Side-chain replacements in a nanobody against a PilX/PilW protein

The target is the PilX/PilW C-terminal domain-containing protein from Methylocucumis oryzae.

Target sequence: MAGNMRDYNIALQAAEAGIRDAEQDITNQMNPNHRFCKSSGFAPDCGFTTAQTSDDGLCTNNGGYSPDVRTALTNGFCPTPPPNANIAVVCLPAIADPFNGPPSVVYGTFTGARPLPQVSAQPRYLIEAYQSPTQTAGNKIPFYYYRITVKAQGLNPATVVWLHSVFKIPNHSQC

Starting nanobody binder, numbered sequentially along the chain: DVQLVESGGGLVQPGGSLRLSCAASESTIANKAIAWYRQGPGEQRELVAVIRADGITGYADSVKGRFTISRDNAKNMVYLLMSNLRPEDTAVYYCNRGLFAPWGQGTQVTVSS

Backbone model:
């Protein structure tokens, strides 16, 4: 019992580090490898190829709100639209095991962070970017959000933690 | 700052066919997902079809079975073949490679008797 709780805490700390790493990847503009508002990524397939590329893990939805990217990549991207929404939905076939290879990103790939010690695998993440409809008084000013999804493991590969983080993209006009 | 260029639109009768083209002159799109969108008068832009870098495709239900997205990596081109066109397919059609990529001017498709 105590060993399982310790390993869960290891996996949780790794997942939190993955969130911070993904945030640095897309917000730290002093890093020469940063991907803040990268124009070639943030596509519906998360930059998927059979090998890692500079676009890997940069996702968007199919023109509106999307389901959790983990669910979409695992089960195919076929969200059920809200009733009476009249929203076109494009289904993409599932990507096999997306958090054990491309398109997910290994911790440190774009930030240069050194590997985390004492985990069975480095955390992997995907970053979705969204344009959200937003109303302000008298004007429609869209906001852009990132949603980060991280899979992390403890010392035991069966100890898996998933975390999400969502934050508003600061001033997208600087993109 | 590379923009994709749409072409191939025009006026066509219901039941007719058109092939739209999406080109990039200054960079490759061979390893990129490319999506076609359309925007009718007074409507929001809607996703129509996607082709992944590996060639796997997806379609909106409203066009499935009538439209075919394809790519020719040697020519650095993506196509949308539209068959059995209906008046409700009238729109400006755009191709795009990502959320922060600039949008082109699009190509007008008009389906009218």
């Amino acid at each position: 019992m105590a060993g399982n709780m310790r390993d869960y805490n290891i996996a949780l700390q790794a997942a939190e580090a993955g969130i911070r790493d993904a945030e640095q990847d897309i917000t730290n503009q002093m890093n020469p490898n940063h991907r803040f508002c990268k124009s070639s990524g943030f596509a519906p397939d998360c930059g998927f190829t059979t090998a890692q590329t500079s676009d890997d893990g940069l996702c968007t939805n199919n023109g509106g709100y999307s389901p959790d990217v983990r669910t979409a990549l695992t089960n195919g991207f076929c969200p059920t639209p809200p009733p009476n929404a009249n929203i076109a939905v494009v289904c993409l076939p599932a990507i096999a095991d997306p958090f054990n290879g491309p398109p997910s990103v290994v911790y440190g790939t774009f930030t240069g962070a050194r590997p985390l010690p004492q985990v069975s695998a480095q955390p992997r993440y995907l970053i979705e970017a969204y344009q959200s409809p937003t109303q302000t008084a008298g004007n429609k000013i869209p906001f852009y959000y990132y949603r980060i999804t991280v899979k992390a493991q403890g010392l035991n590969p069966a100890t898996v933690v998933w975390l999400h983080s969502v934050f508003k993209i600061p001033n997208h006009s600087q993109c | 700052d590379v923009q994709l260029v749409e072409s191939g639109g025009g006026l066509v009768q219901p039941g007719g066919s058109l092939r739209l083209s999406c080109a990039a002159s200054e960079s490759t799109i061979a390893n990129k997902a490319i999506a076609w969108y359309r925007q009718g008068p007074g409507e929001q832009r809607e996703l129509v079809a996607v082709i992944r870098a590996d060639g796997i495709t997806g379609y909106a239900d409203s066009v499935k079975g009538r439209f075919t997205i394809s790519r020719d990596n040697a020519k650095n081109m993506v196509y949308l073949l539209m068959s059995n066109l209906r008046p409700e397919d009238t729109a400006v059609y755009y191709c795009n490679r990502g959320l922060f990529a600039p949008w082109g001017q699009g190509t007008q498709v008009t389906v009218s008797s």

Every structure and every gain or loss in binding described here is computed rather than measured.

Q: What is the predicted effect on binding of changing the binder's Asp54 to Asn and Gly58 to Leu in CDR2, and Leu99 to Asp in CDR3?

A: Decline, and a large one. Leu99 normally rests against the target's Ala129, Tyr130 and Tyr144, where a charged side chain is probably costly to bury. The candidate has no reliable placement, however, and any of its replacements could be responsible. The starting design stays.

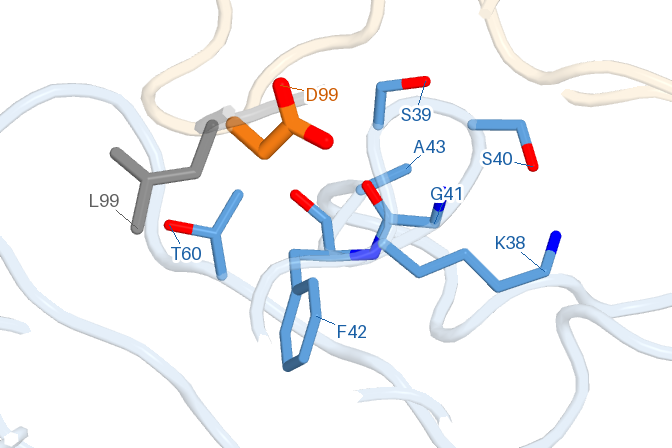
Leu99 to Asp near target Ser40, Gly41 and Phe42, with the old side chain gray, the new one orange and target residues blue. The close-ups each come from a single predicted structure, whose polar contacts are dashed; only those that persist from model to model count as bonds in the text.

Q: Are Asp54 to Trp and Gly58 to Val likely to make the binder stickier?

A: No, it is predicted to be far less sticky, and both are dropped. Asp54 lies against the target's Phe48, while Gly58 grazes target residues 90 to 92. Tryptophan may be too bulky here, but without a dependable bound structure the cause stays open.

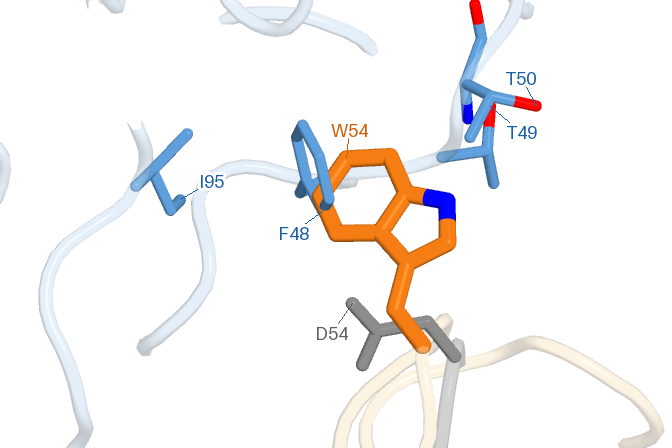
Asp54 to Trp beside target Phe48, Thr49 and Ile95.

Q: Do Leu99 to Phe and Phe100 to Gly, both in CDR3, do anything to binding?

A: Yes, they greatly weaken predicted binding and are discarded. Phe100 nestles among the target's Cys37, Phe42, Ala129, Tyr144 and Cys175. Glycine presumably leaves this hydrophobic pocket empty, and even with a ring at binder position 99 the candidate finds no convincing fit.

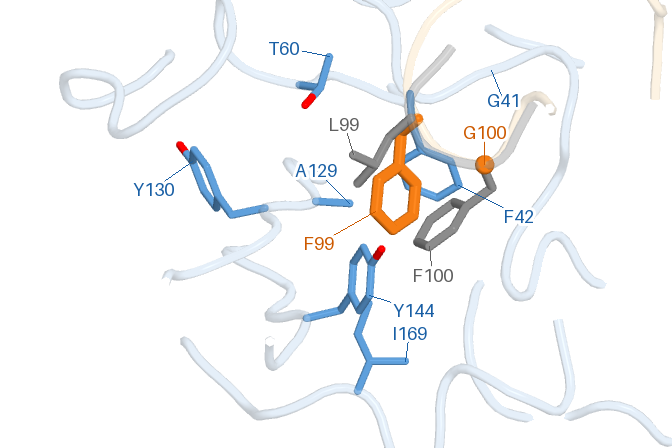
Leu99 to Phe and Phe100 to Gly near target Phe42, Ala129 and Tyr144.

Q: What word sums up the computed binding consequence of Phe100 to Asn alone?

A: Decline, by a wide margin. The complex becomes uncertain, probably because a small polar amide cannot replace a ring among aromatic and sulfur-containing side chains. The starting sequence remains the best design so far.

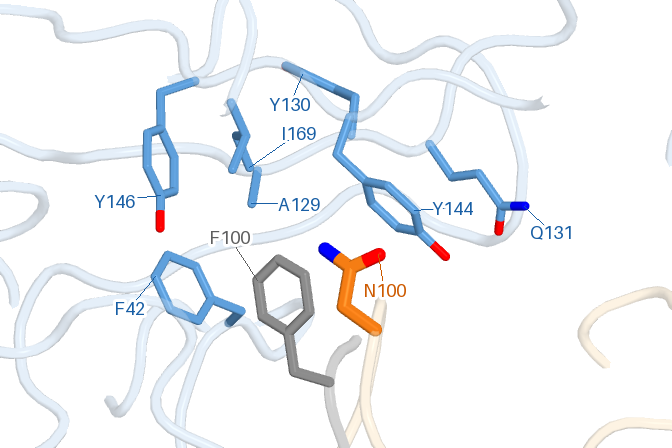
Phe100 to Asn among target Phe42, Tyr144 and Tyr146.

Q: Are Arg52 to Tyr in CDR2 and Ala101 to Gly in CDR3 likely to tighten the binder's grip?

A: Yes, a tighter grip is predicted, and this becomes the best design so far. Arg52 touches the target's Asp45 and Ile95 and hydrogen-bonds to its Pro93 backbone, whereas Tyr52 lies against target Pro44 and Asp45. Binder residue 101 only brushes target Ser39 either way.

The binder also shifts. Its Arg97 gains a salt bridge to target Asp45 and contact with Ala43, and its Ala33 backbone hydrogen-bonds to that same aspartate. These gains may outweigh losing the salt bridge from Lys32 to target Asp55 and the contact of Val50 with target Leu92, though neither replacement can take sole credit.

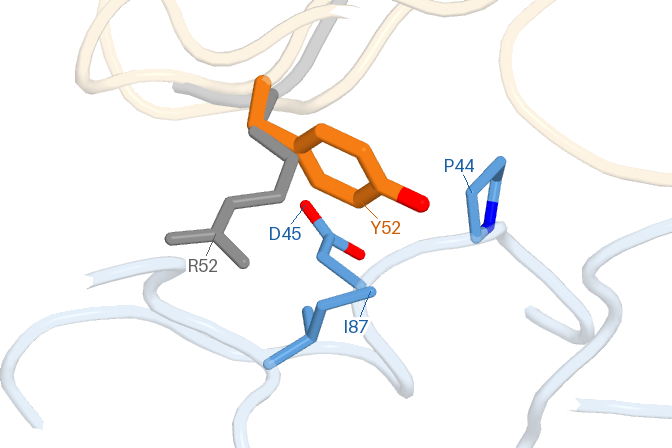
Arg52 to Tyr beside target Pro44 and Asp45.

Q: Does binding respond at all to Lys32 to Ile in CDR1 together with Phe100 to Tyr?

A: Yes, it is predicted to weaken sharply, so neither is kept. Lys32 now only skims target Asp45, while Phe100 still fills the pocket. That makes tyrosine's added hydroxyl the likelier problem, although no trustworthy structure emerges to confirm it.

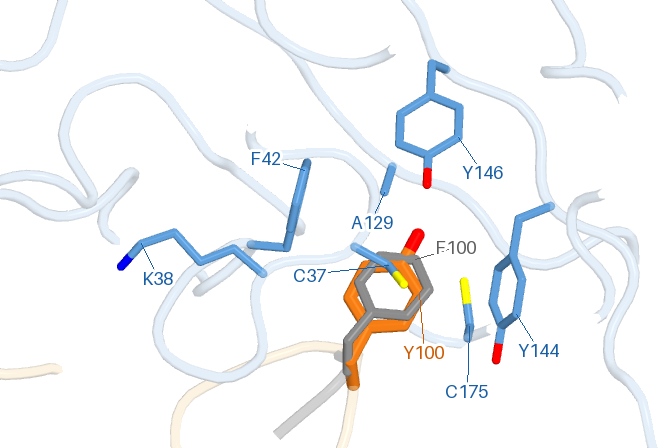
Phe100 to Tyr among target Cys37, Phe42, Tyr144 and Cys175.

Q: How does modelled binding fare with Ala30 to Ser and Ala33 to Gly in CDR1, plus Gly58 to Val?

A: Improvement, and all three carry forward. Val58 reaches target Pro93, where glycine has no steady contact. Gly33 gives up alanine's packing against target Asp45 but keeps the backbone hydrogen bond, and residue 30 makes no lasting contact before or after.

The binder resettles, with Ala35 and Leu47 meeting target Pro44, Tyr52 trading that proline for target Phe48, and Arg97 leaving target Ala43. Better nonpolar packing may explain the gain. Valine is evidently acceptable here, casting suspicion on the earlier Trp54, though the surrounding sequence differs.

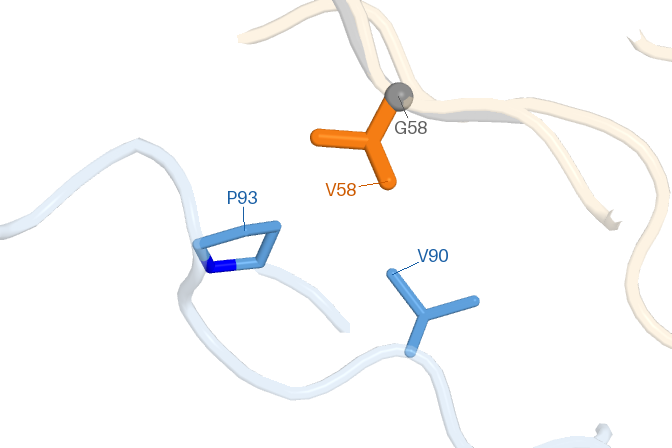
Gly58 to Val beside target Val90 and Pro93.

Q: Is Phe100 to Ile likely to make the binder stickier?

A: No, it is expected to be much less sticky, so Phe100 stays. The ring's pocket contacts, now including target Tyr146, give way to an uncertain fit. Hydrophobicity alone seems insufficient, as branched isoleucine lacks the ring's flat face and reach.

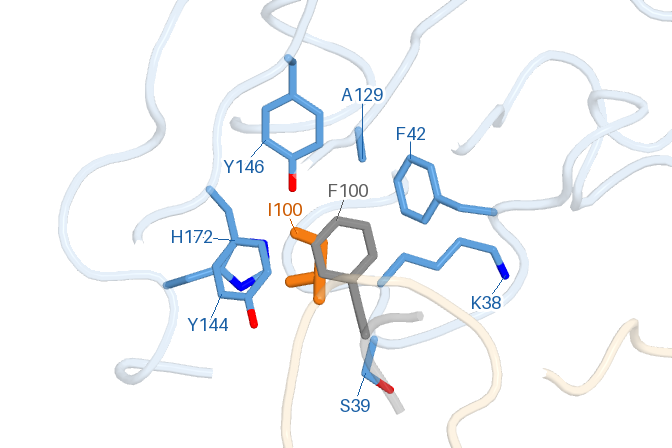
Phe100 to Ile among target Phe42, Tyr144 and Tyr146.

Q: Does Arg97 to Asn in CDR3 do anything to binding?

A: Yes, computed binding falls steeply, and the candidate is set aside with no clear docking position. Arg97 forms salt bridges with the target's Asp45 and Asp55 and hydrogen-bonds to its Ser40 backbone. Short, neutral asparagine probably cannot serve this acidic patch.

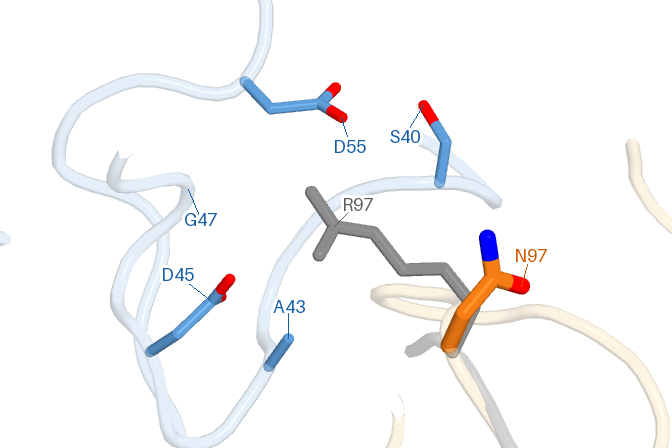
Arg97 to Asn near target Ser40, Asp45 and Asp55.

Q: What word describes the predicted effect of Phe100 to Tyr by itself?

A: Decline, again severe, and Phe100 is retained. Its snug pocket contacts have no reliable counterpart in the candidate. With Lys32 untouched, the hydroxyl alone appears enough to spoil the fit, through either size or polarity.

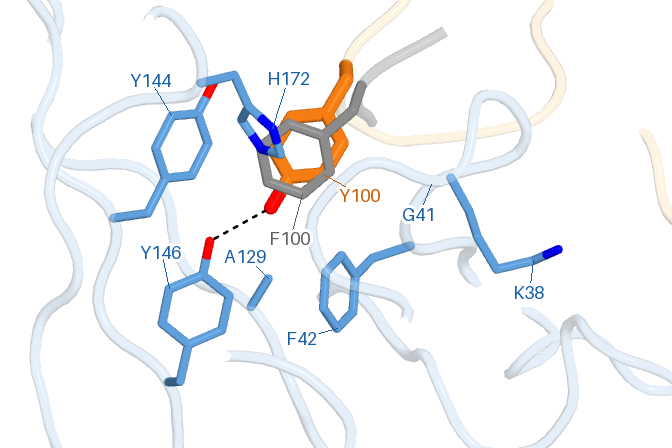
Phe100 to Tyr near target Phe42, Tyr146 and His172.

Q: Is the binder likely to hold on better with Asn31 to Leu in CDR1, and Gly98 to Ser and Leu99 to Phe in CDR3?

A: No, its predicted hold is far weaker, and none is adopted. Asn31 lightly touches target Thr49, Gly98 skirts the target loop around Gly41, and Leu99 meets target Ala129 while bonding backbone to backbone with Phe42. Larger side chains could crowd that close approach, but the candidate's placement is too doubtful to tell.

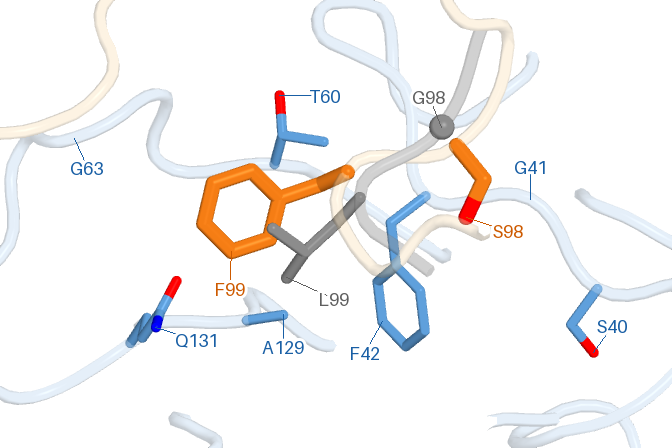
Leu99 to Phe and Gly98 to Ser near target Gly41, Phe42 and Ala129.

Q: Does Asp54 to Thr make any difference to binding?

A: Yes, it strengthens predicted binding, giving a new best design so far. Aspartate only grazes target Phe48, whereas threonine sits against both Phe48 and Thr49. The binder's Arg97 also regains target Ala43. A small, neutral side chain bearing a methyl group plausibly suits the aromatic neighbour better than a carboxylate does.

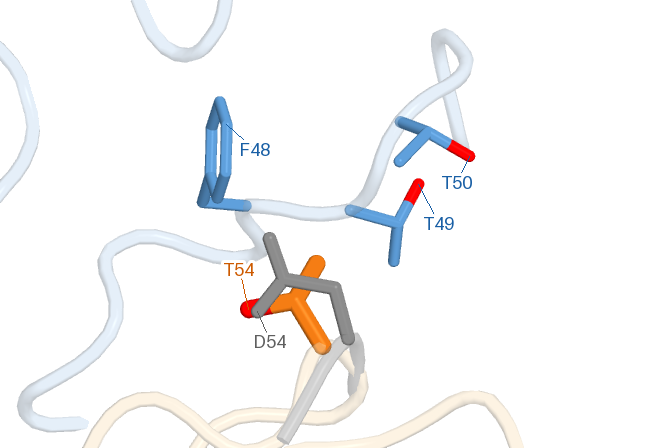
Asp54 to Thr beside target Phe48, Thr49 and Thr50.

Q: What is expected for binding after Ile56 to Tyr in CDR2, Arg97 to Gln and Phe100 to Trp?

A: Decline, a steep one, so the candidate is dropped. Tyr56 gains packing against target Pro93 and Ala94, but Gln97 loses arginine's salt bridges and hydrogen bond. Trp100 reaches target Phe36 and His172 while giving up Cys37, Ala129 and Cys175. The new contacts apparently cannot repay the lost charge pairing and pocket fit.

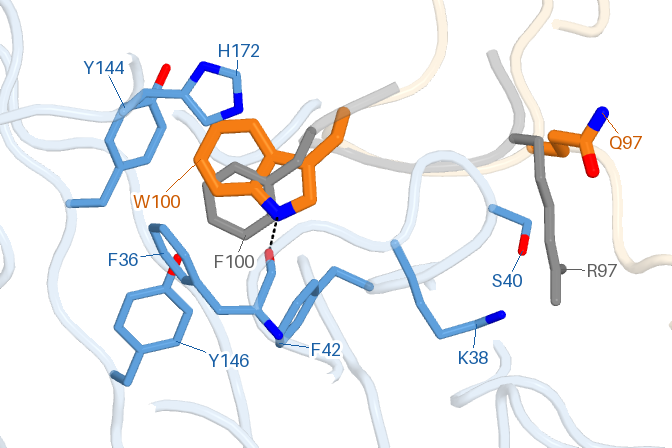
Phe100 to Trp and Arg97 to Gln near target Phe36, Ser40, Phe42 and His172.

Q: Are Gly33 to Ser, Leu99 to Thr and Phe100 to His likely to make the binder stickier?

A: No, it is modelled as far less sticky, with no settled position, and all are rejected. Gly33 hydrogen-bonds to target Asp45, while Leu99 and Phe100 both cover target Ala129 and Tyr144. More polar side chains probably suit that hydrophobic surface poorly, though the effects cannot be separated.

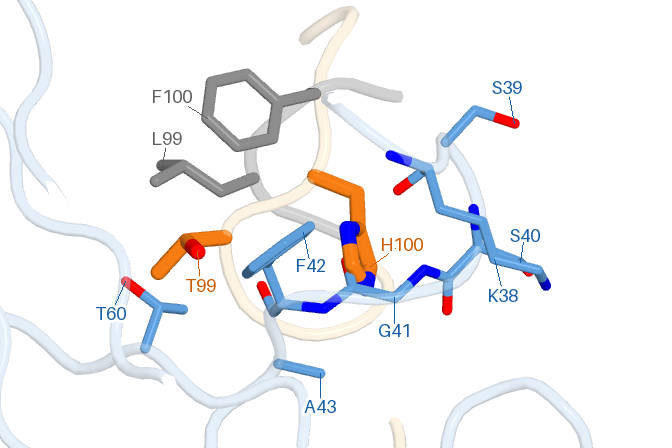
Phe100 to His and Leu99 to Thr near target Lys38, Gly41 and Phe42.

Q: Do Val58 to Ile and Gly98 to Leu affect binding at all?

A: Yes, predicted binding is much weaker, and neither is kept. Val58 now just brushes target Pro93, and Gly98 lies by target Ser39, Gly41 and Phe42. No credible complex results. Both candidates that enlarge residue 98 fare badly, suggesting little room there, but neither tests it alone.

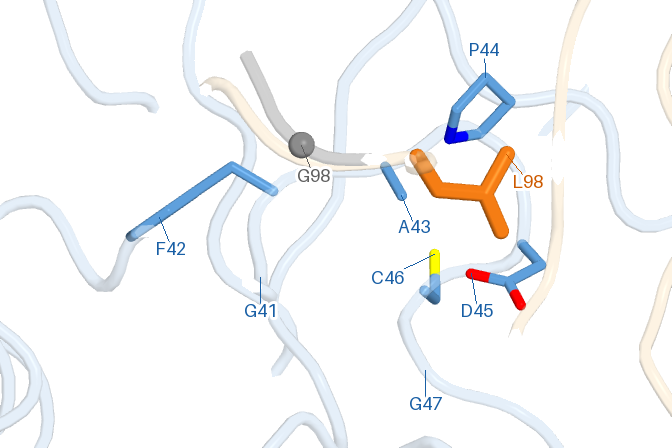
Gly98 to Leu beside target Gly41, Phe42 and Ala43.

Q: With Thr54 now in place, what word captures the predicted effect of Phe100 to Tyr?

A: Decline, still large, so Phe100 stays. This time Tyr100 has a defined position, touching target Phe42, Tyr144 and His172 and hydrogen-bonding to Tyr146. It loses target Cys37, Ala129 and Cys175, suggesting that accommodating the hydroxyl draws the ring from its best seat.

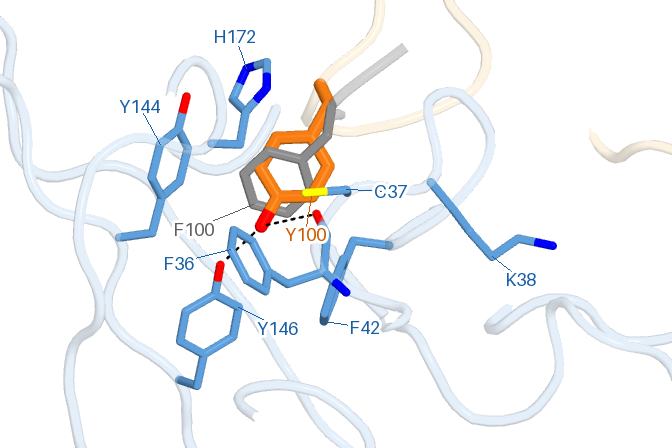
Phe100 to Tyr among target Phe42, Tyr144, Tyr146 and His172.

The best design overall carries Ala30 to Ser, Ala33 to Gly, Arg52 to Tyr, Asp54 to Thr, Gly58 to Val and Ala101 to Gly. It is predicted to bind far better than the start, with a confidently modelled interface.

Final sequence: DVQLVESGGGLVQPGGSLRLSCAASESTISNKGIAWYRQGPGEQRELVAVIYATGITVYADSVKGRFTISRDNAKNMVYLLMSNLRPEDTAVYYCNRGLFGPWGQGTQVTVSS

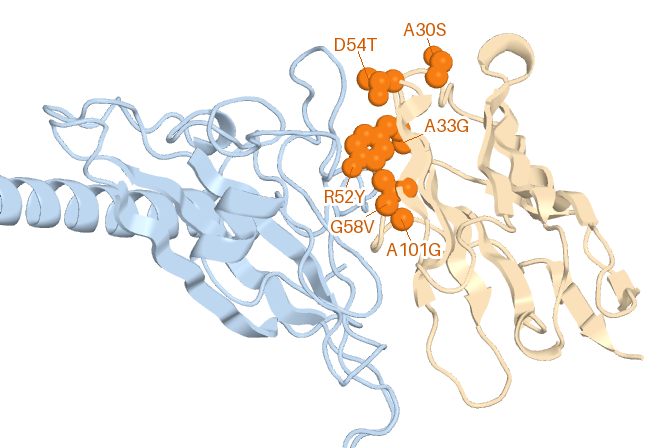
The whole final complex, with the target pale blue, the binder pale orange and side chains that differ from the start as orange spheres.

Against this target, the predictions favor a binder anchored by CDR3: phenylalanine at 100 for the hydrophobic pocket, and arginine at 97 for the target's Asp45 and Asp55. Gly98 and Leu99 also look worth keeping, although they are only ever replaced alongside other residues.

Around that anchor, the favored design has small, neutral Thr54 against target Phe48 and Thr49. With less certain individual contributions, it also has aromatic Tyr52 against target Asp45 and Phe48, a backbone hydrogen bond from Gly33 to target Asp45, Lys32 paired again with target Asp55, and nonpolar Ala35, Leu47 and Val50 around target Pro44. The predictions argue against removing the charge at 97, probably against adding bulk at 98, and against every tested substitute for Phe100, even one as similar as tyrosine.